Scientist: The target is an archaeal type II toxin-antitoxin system RelE/ParE family toxin.

Target sequence: MRYKVFLDRKALKNLEDIESDISDSIMNRIIKLKDGFLPDLDIKKLKGYSNHYRLRIGKYRVLFQLQKDHVIIIYAILPRKKAYK

Starting nanobody, numbered sequentially along the chain: QVQLVESGGGLVQPGGSLRLSCAASGFIFPNAPMNWVRQPPGKGLEWVSGITGSGNPTTYADSVEGRFTIIRDNDKKMVYLQMTSLKTEDTAVYYCAKDLGYFPFGGDGSGNFTSEGQGTQVTVSS

Predicted starting complex, target first:
């Protein structure tokens, strides 16, 4: 199944603050979300939220919401300590 | 005030190439993600391509990936869309756009978008 994947403005600003080689690595993992929740992606559902998830990439967490009609909105890309606030 | 001026459109045959230009003013250009959207005849706007302020990454709608290249020149405050292997389905008015509220990472280009410039007409016909 194909998903439509979007970065919102906050996630874009987060990505701009990350060193380019790490940013490229994060984007390469994000691309895979277009193919769904594949087993090789470290994805967990977030407690206390409906349809919110995080994708772990090294010390970073990609926070996203799964919306209707196979839409994924990435709303944050943060280091682990900031991802819980 | 934000001003975006598109140019470089024209009439080409299928398989042809064009390079669209967008001159930007009225905002801090290097910080702004930029996009191309298009309006095919009788249809709403669809997203075509995007580029971050740093120029990396670039993103493309499925229908144009591999054929179109988005480029920015922050010193000249310009965005370009290099189009190759043009198809009749690419016929549209093309607009550059600042900040769509989202940065699409691909997909079919559908969404609710707005445009700010006059656009430039691209017509692909035999």
């Amino acid at each position: 199944m194909r998903y439509k994947v979007f970065l919102d403005r906050k996630a874009l600003k987060n990505l701009e603050d990350i060193e380019s080689d790490i940013s490229d690595s994060i984007m390469n993992r994000i691309i895979k979300l277009k193919d769904g929740f594949l087993p090789d992606l470290d994805i967990k559902k977030l407690k206390g939220y409906s349809n919110h998830y995080r994708l772990r990439i090294g010390k970073y967490r990609v926070l996203f919401q799964l919306q209707k009609d196979h839409v994924i909105i990435i709303y944050a890309i943060l280091p682990r300590k900031k991802a819980y606030k | 005030q934000v001003q975006l001026v598109e140019s470089g459109g024209g009439l080409v045959q299928p398989g042809g190439s064009l390079r669209l230009s967008c001159a930007a003013s009225g905002f801090i250009f290097p910080n702004a993600p930029m996009n191309w959207v298009r309006q095919p005849p009788g249809k709403g706007l669809e997203w075509v391509s995007g580029i971050t302020g740093s120029g990396n990454p670039t993103t493309y709608a499925d229908s144009v990936e591999g054929r179109f290249t988005i480029i920015r020149d922050n010193d000249k405050k310009m965005v370009y869309l290099q189009m190759t292997s043009l198809k009749t389905e690419d016929t549209a008015v093309y607009y550059c756009a600042k900040d769509l509220g989202y940065f699409p990472f691909g997909g079919d280009g559908s969404g609710n978008f707005t445009s700010e410039g006059q656009g430039t007409q691209v017509t692909v016909s035999s």

Colleague: Every structure and outcome here comes from computational prediction, with no assay behind it.

Scientist: What does Y102A+G107Y do in the binder's CDR3 loop?

Colleague: It ranks lower, so the starting design remains the reference. Y102 rests against the target's F6, while G107 has no regular partner. The variant cannot be placed reliably, and either substitution could be responsible.

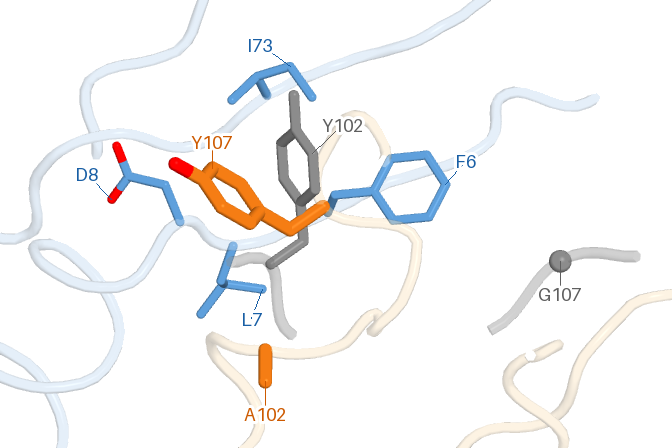
Y102A+G107Y near target F6, L7, D8 and I73, with old side chains gray, new ones orange and target residues blue. Each close-up shows one of several predicted models, with close polar atoms joined by dashes; the discussion ignores those that don't recur across predictions.

Scientist: And P57A, in CDR2?

Colleague: It is predicted to be harmless but brings no gain, so it is not kept. Alanine touches the target's M27 as proline does. The binder shifts, gaining contacts with target L12 and E16 but losing packing against L7, changes that may cancel out.

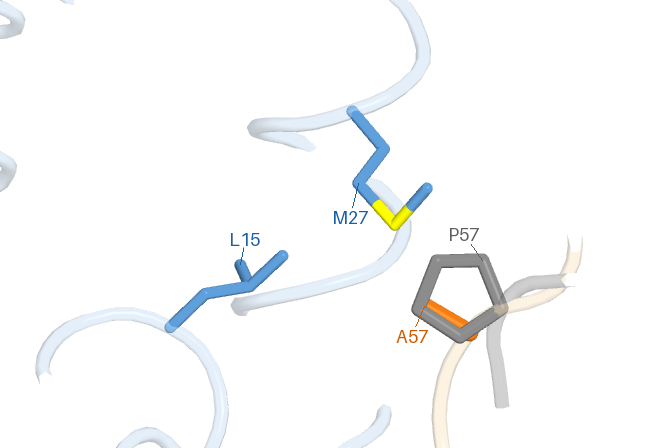
P57A beside target L15 and M27.

Scientist: What about T52S+N56R in the same loop?

Colleague: The pair ranks higher and becomes the reference. T52 has no lasting contact, whereas S52 lies against the target's helical L12 and E16 and hydrogen-bonds to E16. N56 only grazes target D24, while the longer, positive R56 forms a salt bridge with it and leans on S20. As the binder shifts, its G53 and S54 backbones also bond to E16. Both substitutions plausibly suit this acidic patch, but their shares cannot be separated.

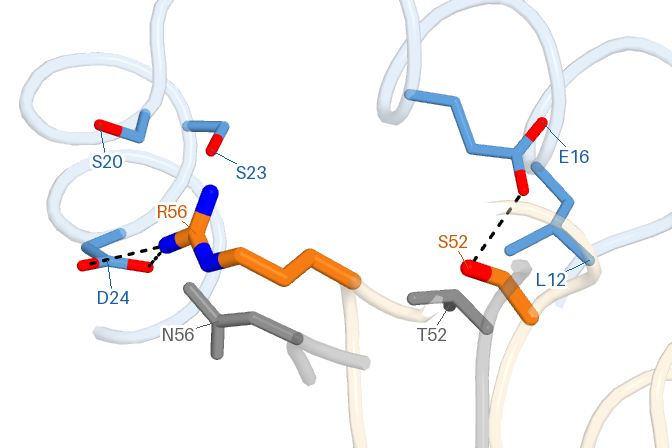
T52S+N56R with target L12, E16, S20, S23 and D24.

Scientist: How does F105Y fare in CDR3?

Colleague: Predicted affinity falls sharply. Both rings contact the target's V5, L7, M27, I30 and I31, and the backbone bond to V5 survives. Tyrosine adds a hydrogen bond to the M27 backbone, but that probably fails to repay burying a hydroxyl in a hydrophobic pocket.

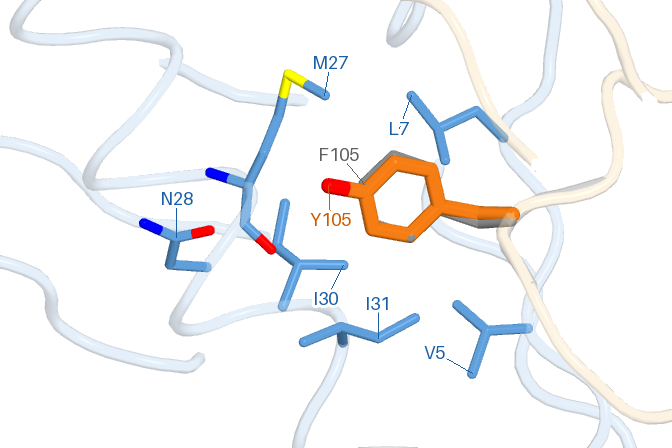
F105Y among target V5, L7, M27, I30 and I31.

Scientist: Suppose the step is P33A+Y102E, spanning CDR1 and CDR3?

Colleague: It is strongly disfavored by the calculation. In the reference, P33 meets target R9 and L12, and Y102 covers target F6, D8 and I73. The variant has no dependable placement. Glutamate near the acidic D8 may be unwelcome, though losing proline could matter too.

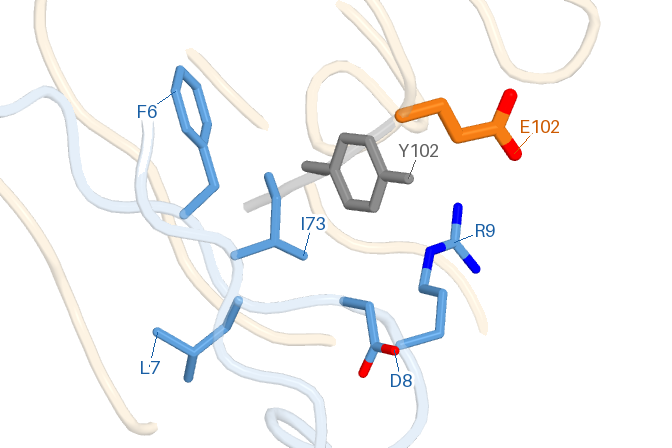
Y102E overlaid on the earlier pose, near target F6, D8, R9 and I73.

Scientist: What happens with S54R+P104D?

Colleague: The predicted effect is negative. R54 keeps the backbone bond to target E16 but loses serine's side-chain bond, and its new salt bridge to target D17 comes with a positive neighbor, K13. D104 still touches target F6, placing a charge against a nonpolar ring. Either change could carry the cost.

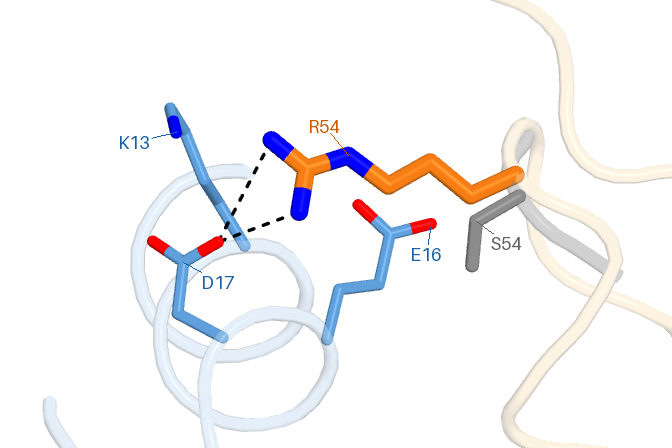
S54R beside target K13, E16 and D17.

Scientist: And R56L alone?

Colleague: It ranks far lower. Arginine contacts target S20 and pairs with D24, while the leucine variant has no trustworthy pose. This reference may depend on those contacts to position CDR2, though that is an inference.

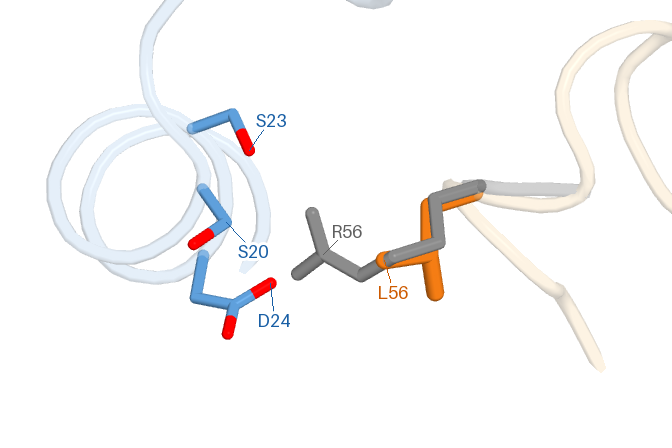
R56L overlaid on the earlier pose, with target S20, S23 and D24.

Scientist: What does R56N+Y102G give?

Colleague: Predicted affinity falls. The binder sits differently, with N56 no longer holding target S20 or D24, and G102 lacking tyrosine's contacts with target F6, D8 and I73. Both sites disengage together, so neither takes sole blame.

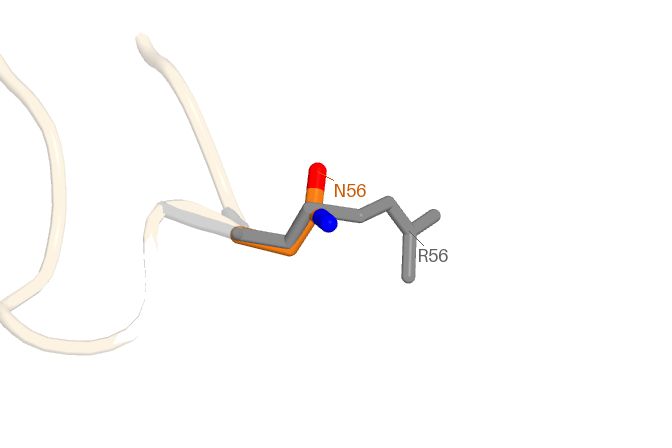
R56N, with the old binder overlaid on the new pose and no target residue close enough to draw.

Scientist: How about S54Y+Y102N?

Colleague: That is predicted to be very harmful. It removes the serine hydroxyl bonded to target E16 and the ring covering target F6, D8 and I73. The resulting placement is too uncertain to show what the replacements do.

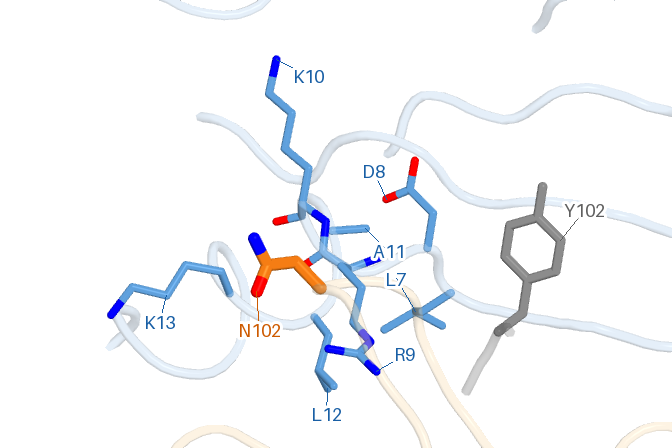
Y102N overlaid on the earlier pose, alongside target L7 through K13.

Scientist: And R56Y+Y102H?

Colleague: The calculation disfavors it, leaving T52S+N56R as the reference. In a different pose, Y56 has no stable partner in place of target S20 and D24. H102 merely brushes target I31, without tyrosine's contacts around F6. Rings at both positions apparently do not suffice to preserve the arrangement.

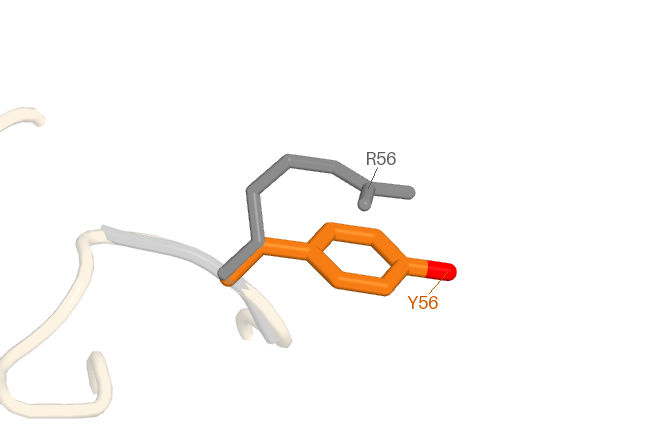
R56Y, with the old binder overlaid on the new pose and no target residue within drawing range.

Scientist: What is the effect of F105L?

Colleague: Predicted affinity rises sharply, and L105 joins the reference. Leucine retains the backbone bond to target V5 and the packing against V5, L7, M27 and I30, giving up only I31. The contacts alone do not explain the gain. Perhaps this pocket between strand and helix fits a smaller aliphatic side chain better than either aromatic ring.

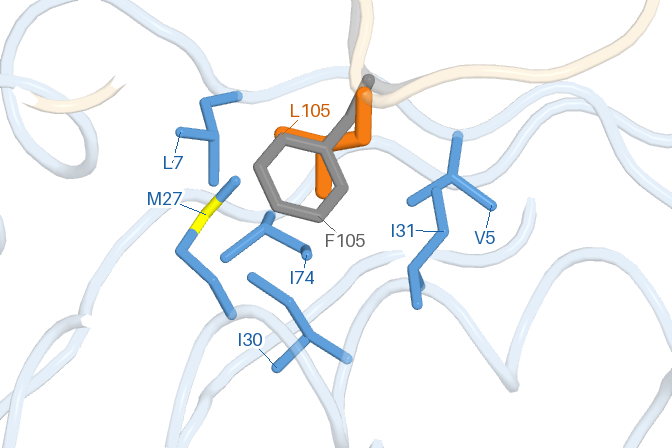
F105L among target V5, L7, M27, I30 and I31.

Scientist: Where does R56I+G101H land?

Colleague: It ranks about level and is not carried forward. In this reference R56 touches target S20 but lacks the D24 salt bridge, which may explain why replacing it costs less than before. I56 just skims target E16, and position 101 has only a glancing contact with target R9 either way.

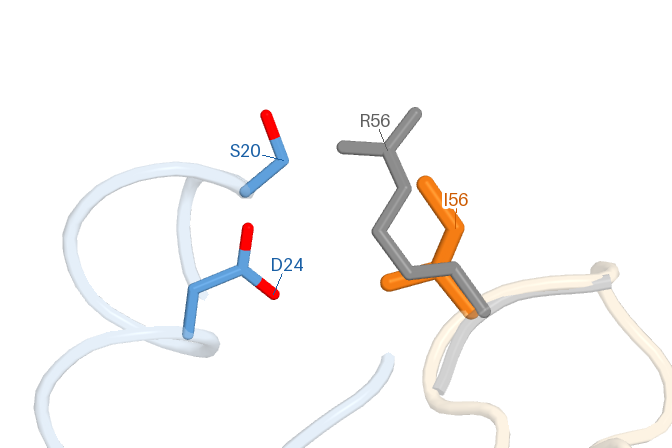
R56I near target S20 and D24.

Scientist: What about P57F+G109L?

Colleague: The predicted effect is positive, and both are kept. Proline contacts target L12, L15 and M27, while phenylalanine spreads across L15, E16, S23 and M27 on the helices. Where G109 has no regular partner, leucine reaches K4 and F6 on the target's strand. Binder R56 also gains a hydrogen bond to target S23, although some contacts with E16 and K4 disappear. Fuller surface coverage by either new side chain may explain the gain.

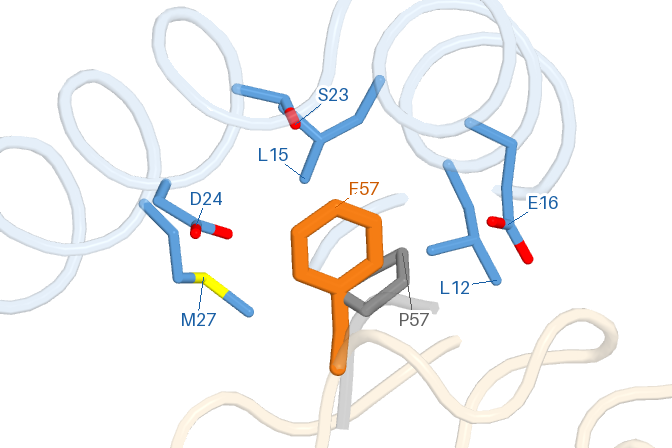
P57F with target L12, L15, E16, S23 and M27.

Scientist: How does Y102F+F103L compare?

Colleague: It ranks lower. F102 touches target D8 and I73 as well as F6, tyrosine's only partner in this reference. L103 preserves the backbone bond to target L7 and the packing against L7 and L12. These contacts offer no clear reason for the decline.

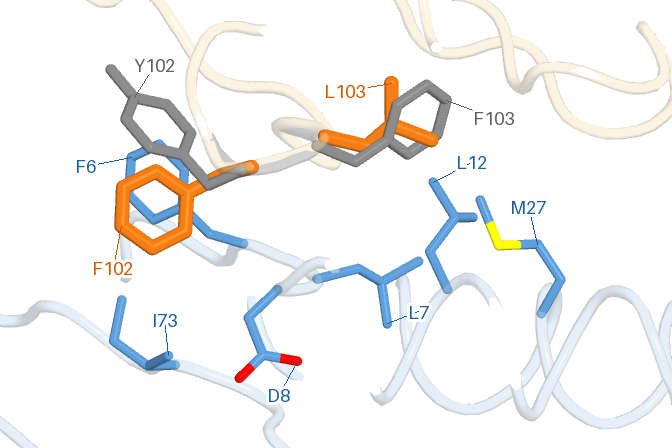
Y102F+F103L beside target F6, L7, D8, L12 and I73.

Scientist: And Y102G+L105F?

Colleague: Predicted affinity falls steeply. G102 only brushes target F6 and L7, and F105 again reaches target I31. Binder D99 loses its salt bridge to target R9, and CDR2 loses contacts with E16 and S20. The earlier single substitution suggests that restoring phenylalanine hurts, and removing the tyrosine ring may add to that.

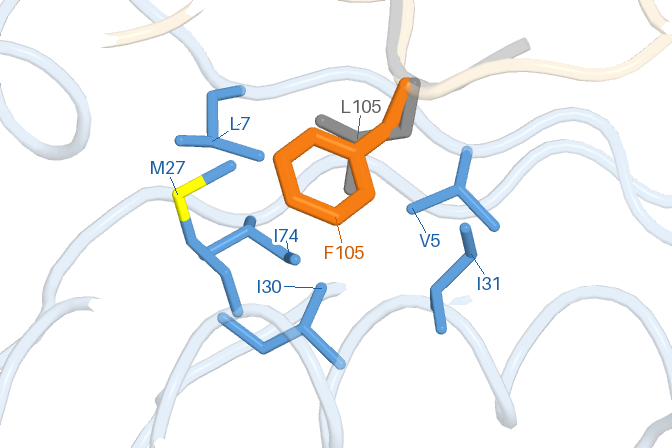
L105F among target V5, L7, M27, I30 and I31.

Scientist: What comes of Y102M+F103I?

Colleague: It is predicted to be harmful. M102 keeps contact with target F6 and adds D8 and I73. I103 retains the backbone bond to target L7, but its side chain meets only L12. The binder's G53 and D99 also lose their links to target E16 and R9, suggesting a disturbance beyond the substituted positions.

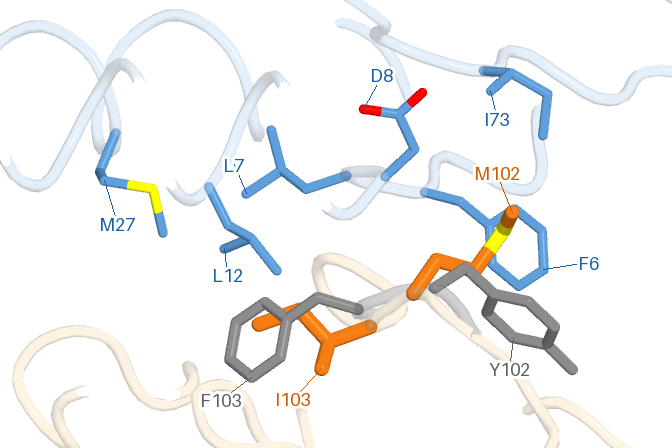
Y102M+F103I near target F6, L7, D8, L12 and I73.

Scientist: What about D99G+F103I?

Colleague: The predicted effect is strongly negative. Glycine gives up the salt bridge to target R9, and I103 again loses packing against target L7. Binder G101 gains a backbone bond to R9, while G53 loses its bond to E16. The acid and the ring may both matter, but neither is isolated.

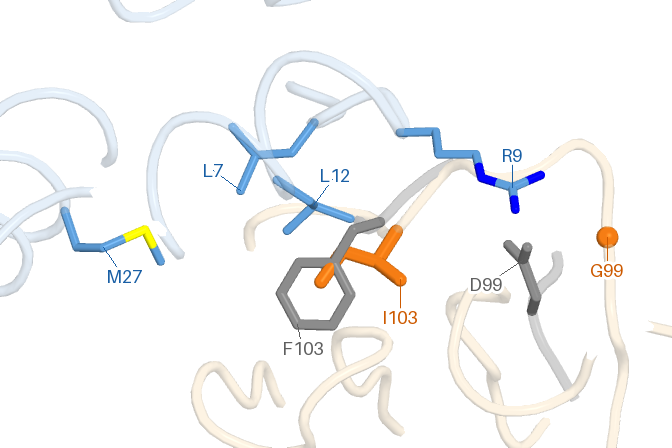
D99G+F103I with target L7, R9, L12 and M27.

Scientist: And L100S+P104S?

Colleague: This step is favored by the calculation and becomes the reference. Position 100 has no persistent contact before or after, and S104 touches target F6 as proline does. Nearby, binder G101 and G106 gain backbone bonds to target R9 and V5, and L109 reaches target V71, though G53 loses its bond to E16. The serines may let CDR3 align better with the target's strand, but neither can be credited alone.

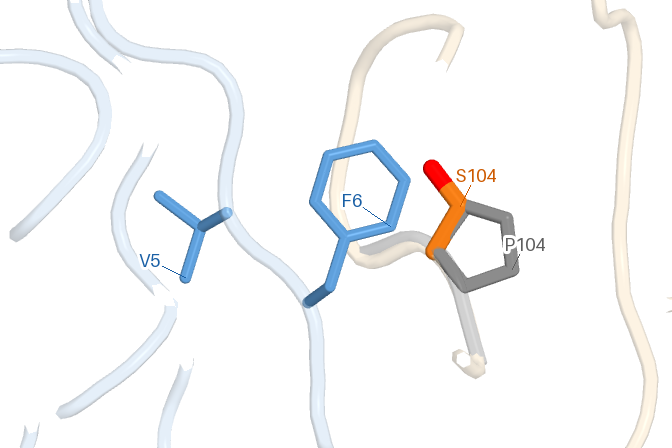
P104S beside target V5 and F6.

Scientist: Which design ranks highest overall?

Colleague: The one carrying T52S+N56R+P57F+L100S+P104S+F105L+G109L. It ranks far higher than the start, and its interface is confidently predicted.

Final sequence: QVQLVESGGGLVQPGGSLRLSCAASGFIFPNAPMNWVRQPPGKGLEWVSGISGSGRFTTYADSVEGRFTIIRDNDKKMVYLQMTSLKTEDTAVYYCAKDSGYFSLGGDLSGNFTSEGQGTQVTVSS

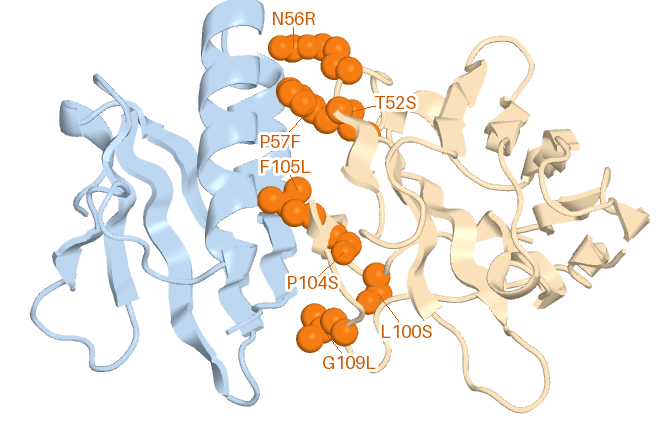
The whole final complex, with the target pale blue, the binder pale orange and side chains that differ from the start as orange spheres.

Scientist: So what does this target want from a binder?

Colleague: The predictions favor a CDR3 that runs along the target's strand, with binder G101, F103, L105 and G106 bonding backbone to backbone with target R9, L7 and V5. The clearest side-chain preference is leucine at binder position 105, in the hydrophobic pocket. Around it, the favored design keeps the Y102 ring over target F6, the F103 ring against L7 and L12, and acidic D99 opposite R9. It also has small serines at 100 and 104 and a nonpolar L109, though this evidence comes from paired substitutions.

On the helical side, the predictions favor small hydrogen-bond donors at binder 52 and 54 for target E16, arginine at 56 near S20 and S23, and phenylalanine at 57 over L15 and M27. Binder P33 rests on target L12, and binder D62 pairs with target R2 and K34.

They argue against aromatic rings at 105, especially tyrosine, and against leucine at 56, although the need for arginine there seems to depend on context. Every step replacing Y102 or F103 also ranks lower, always with a second substitution present, so keeping both is the cautious choice.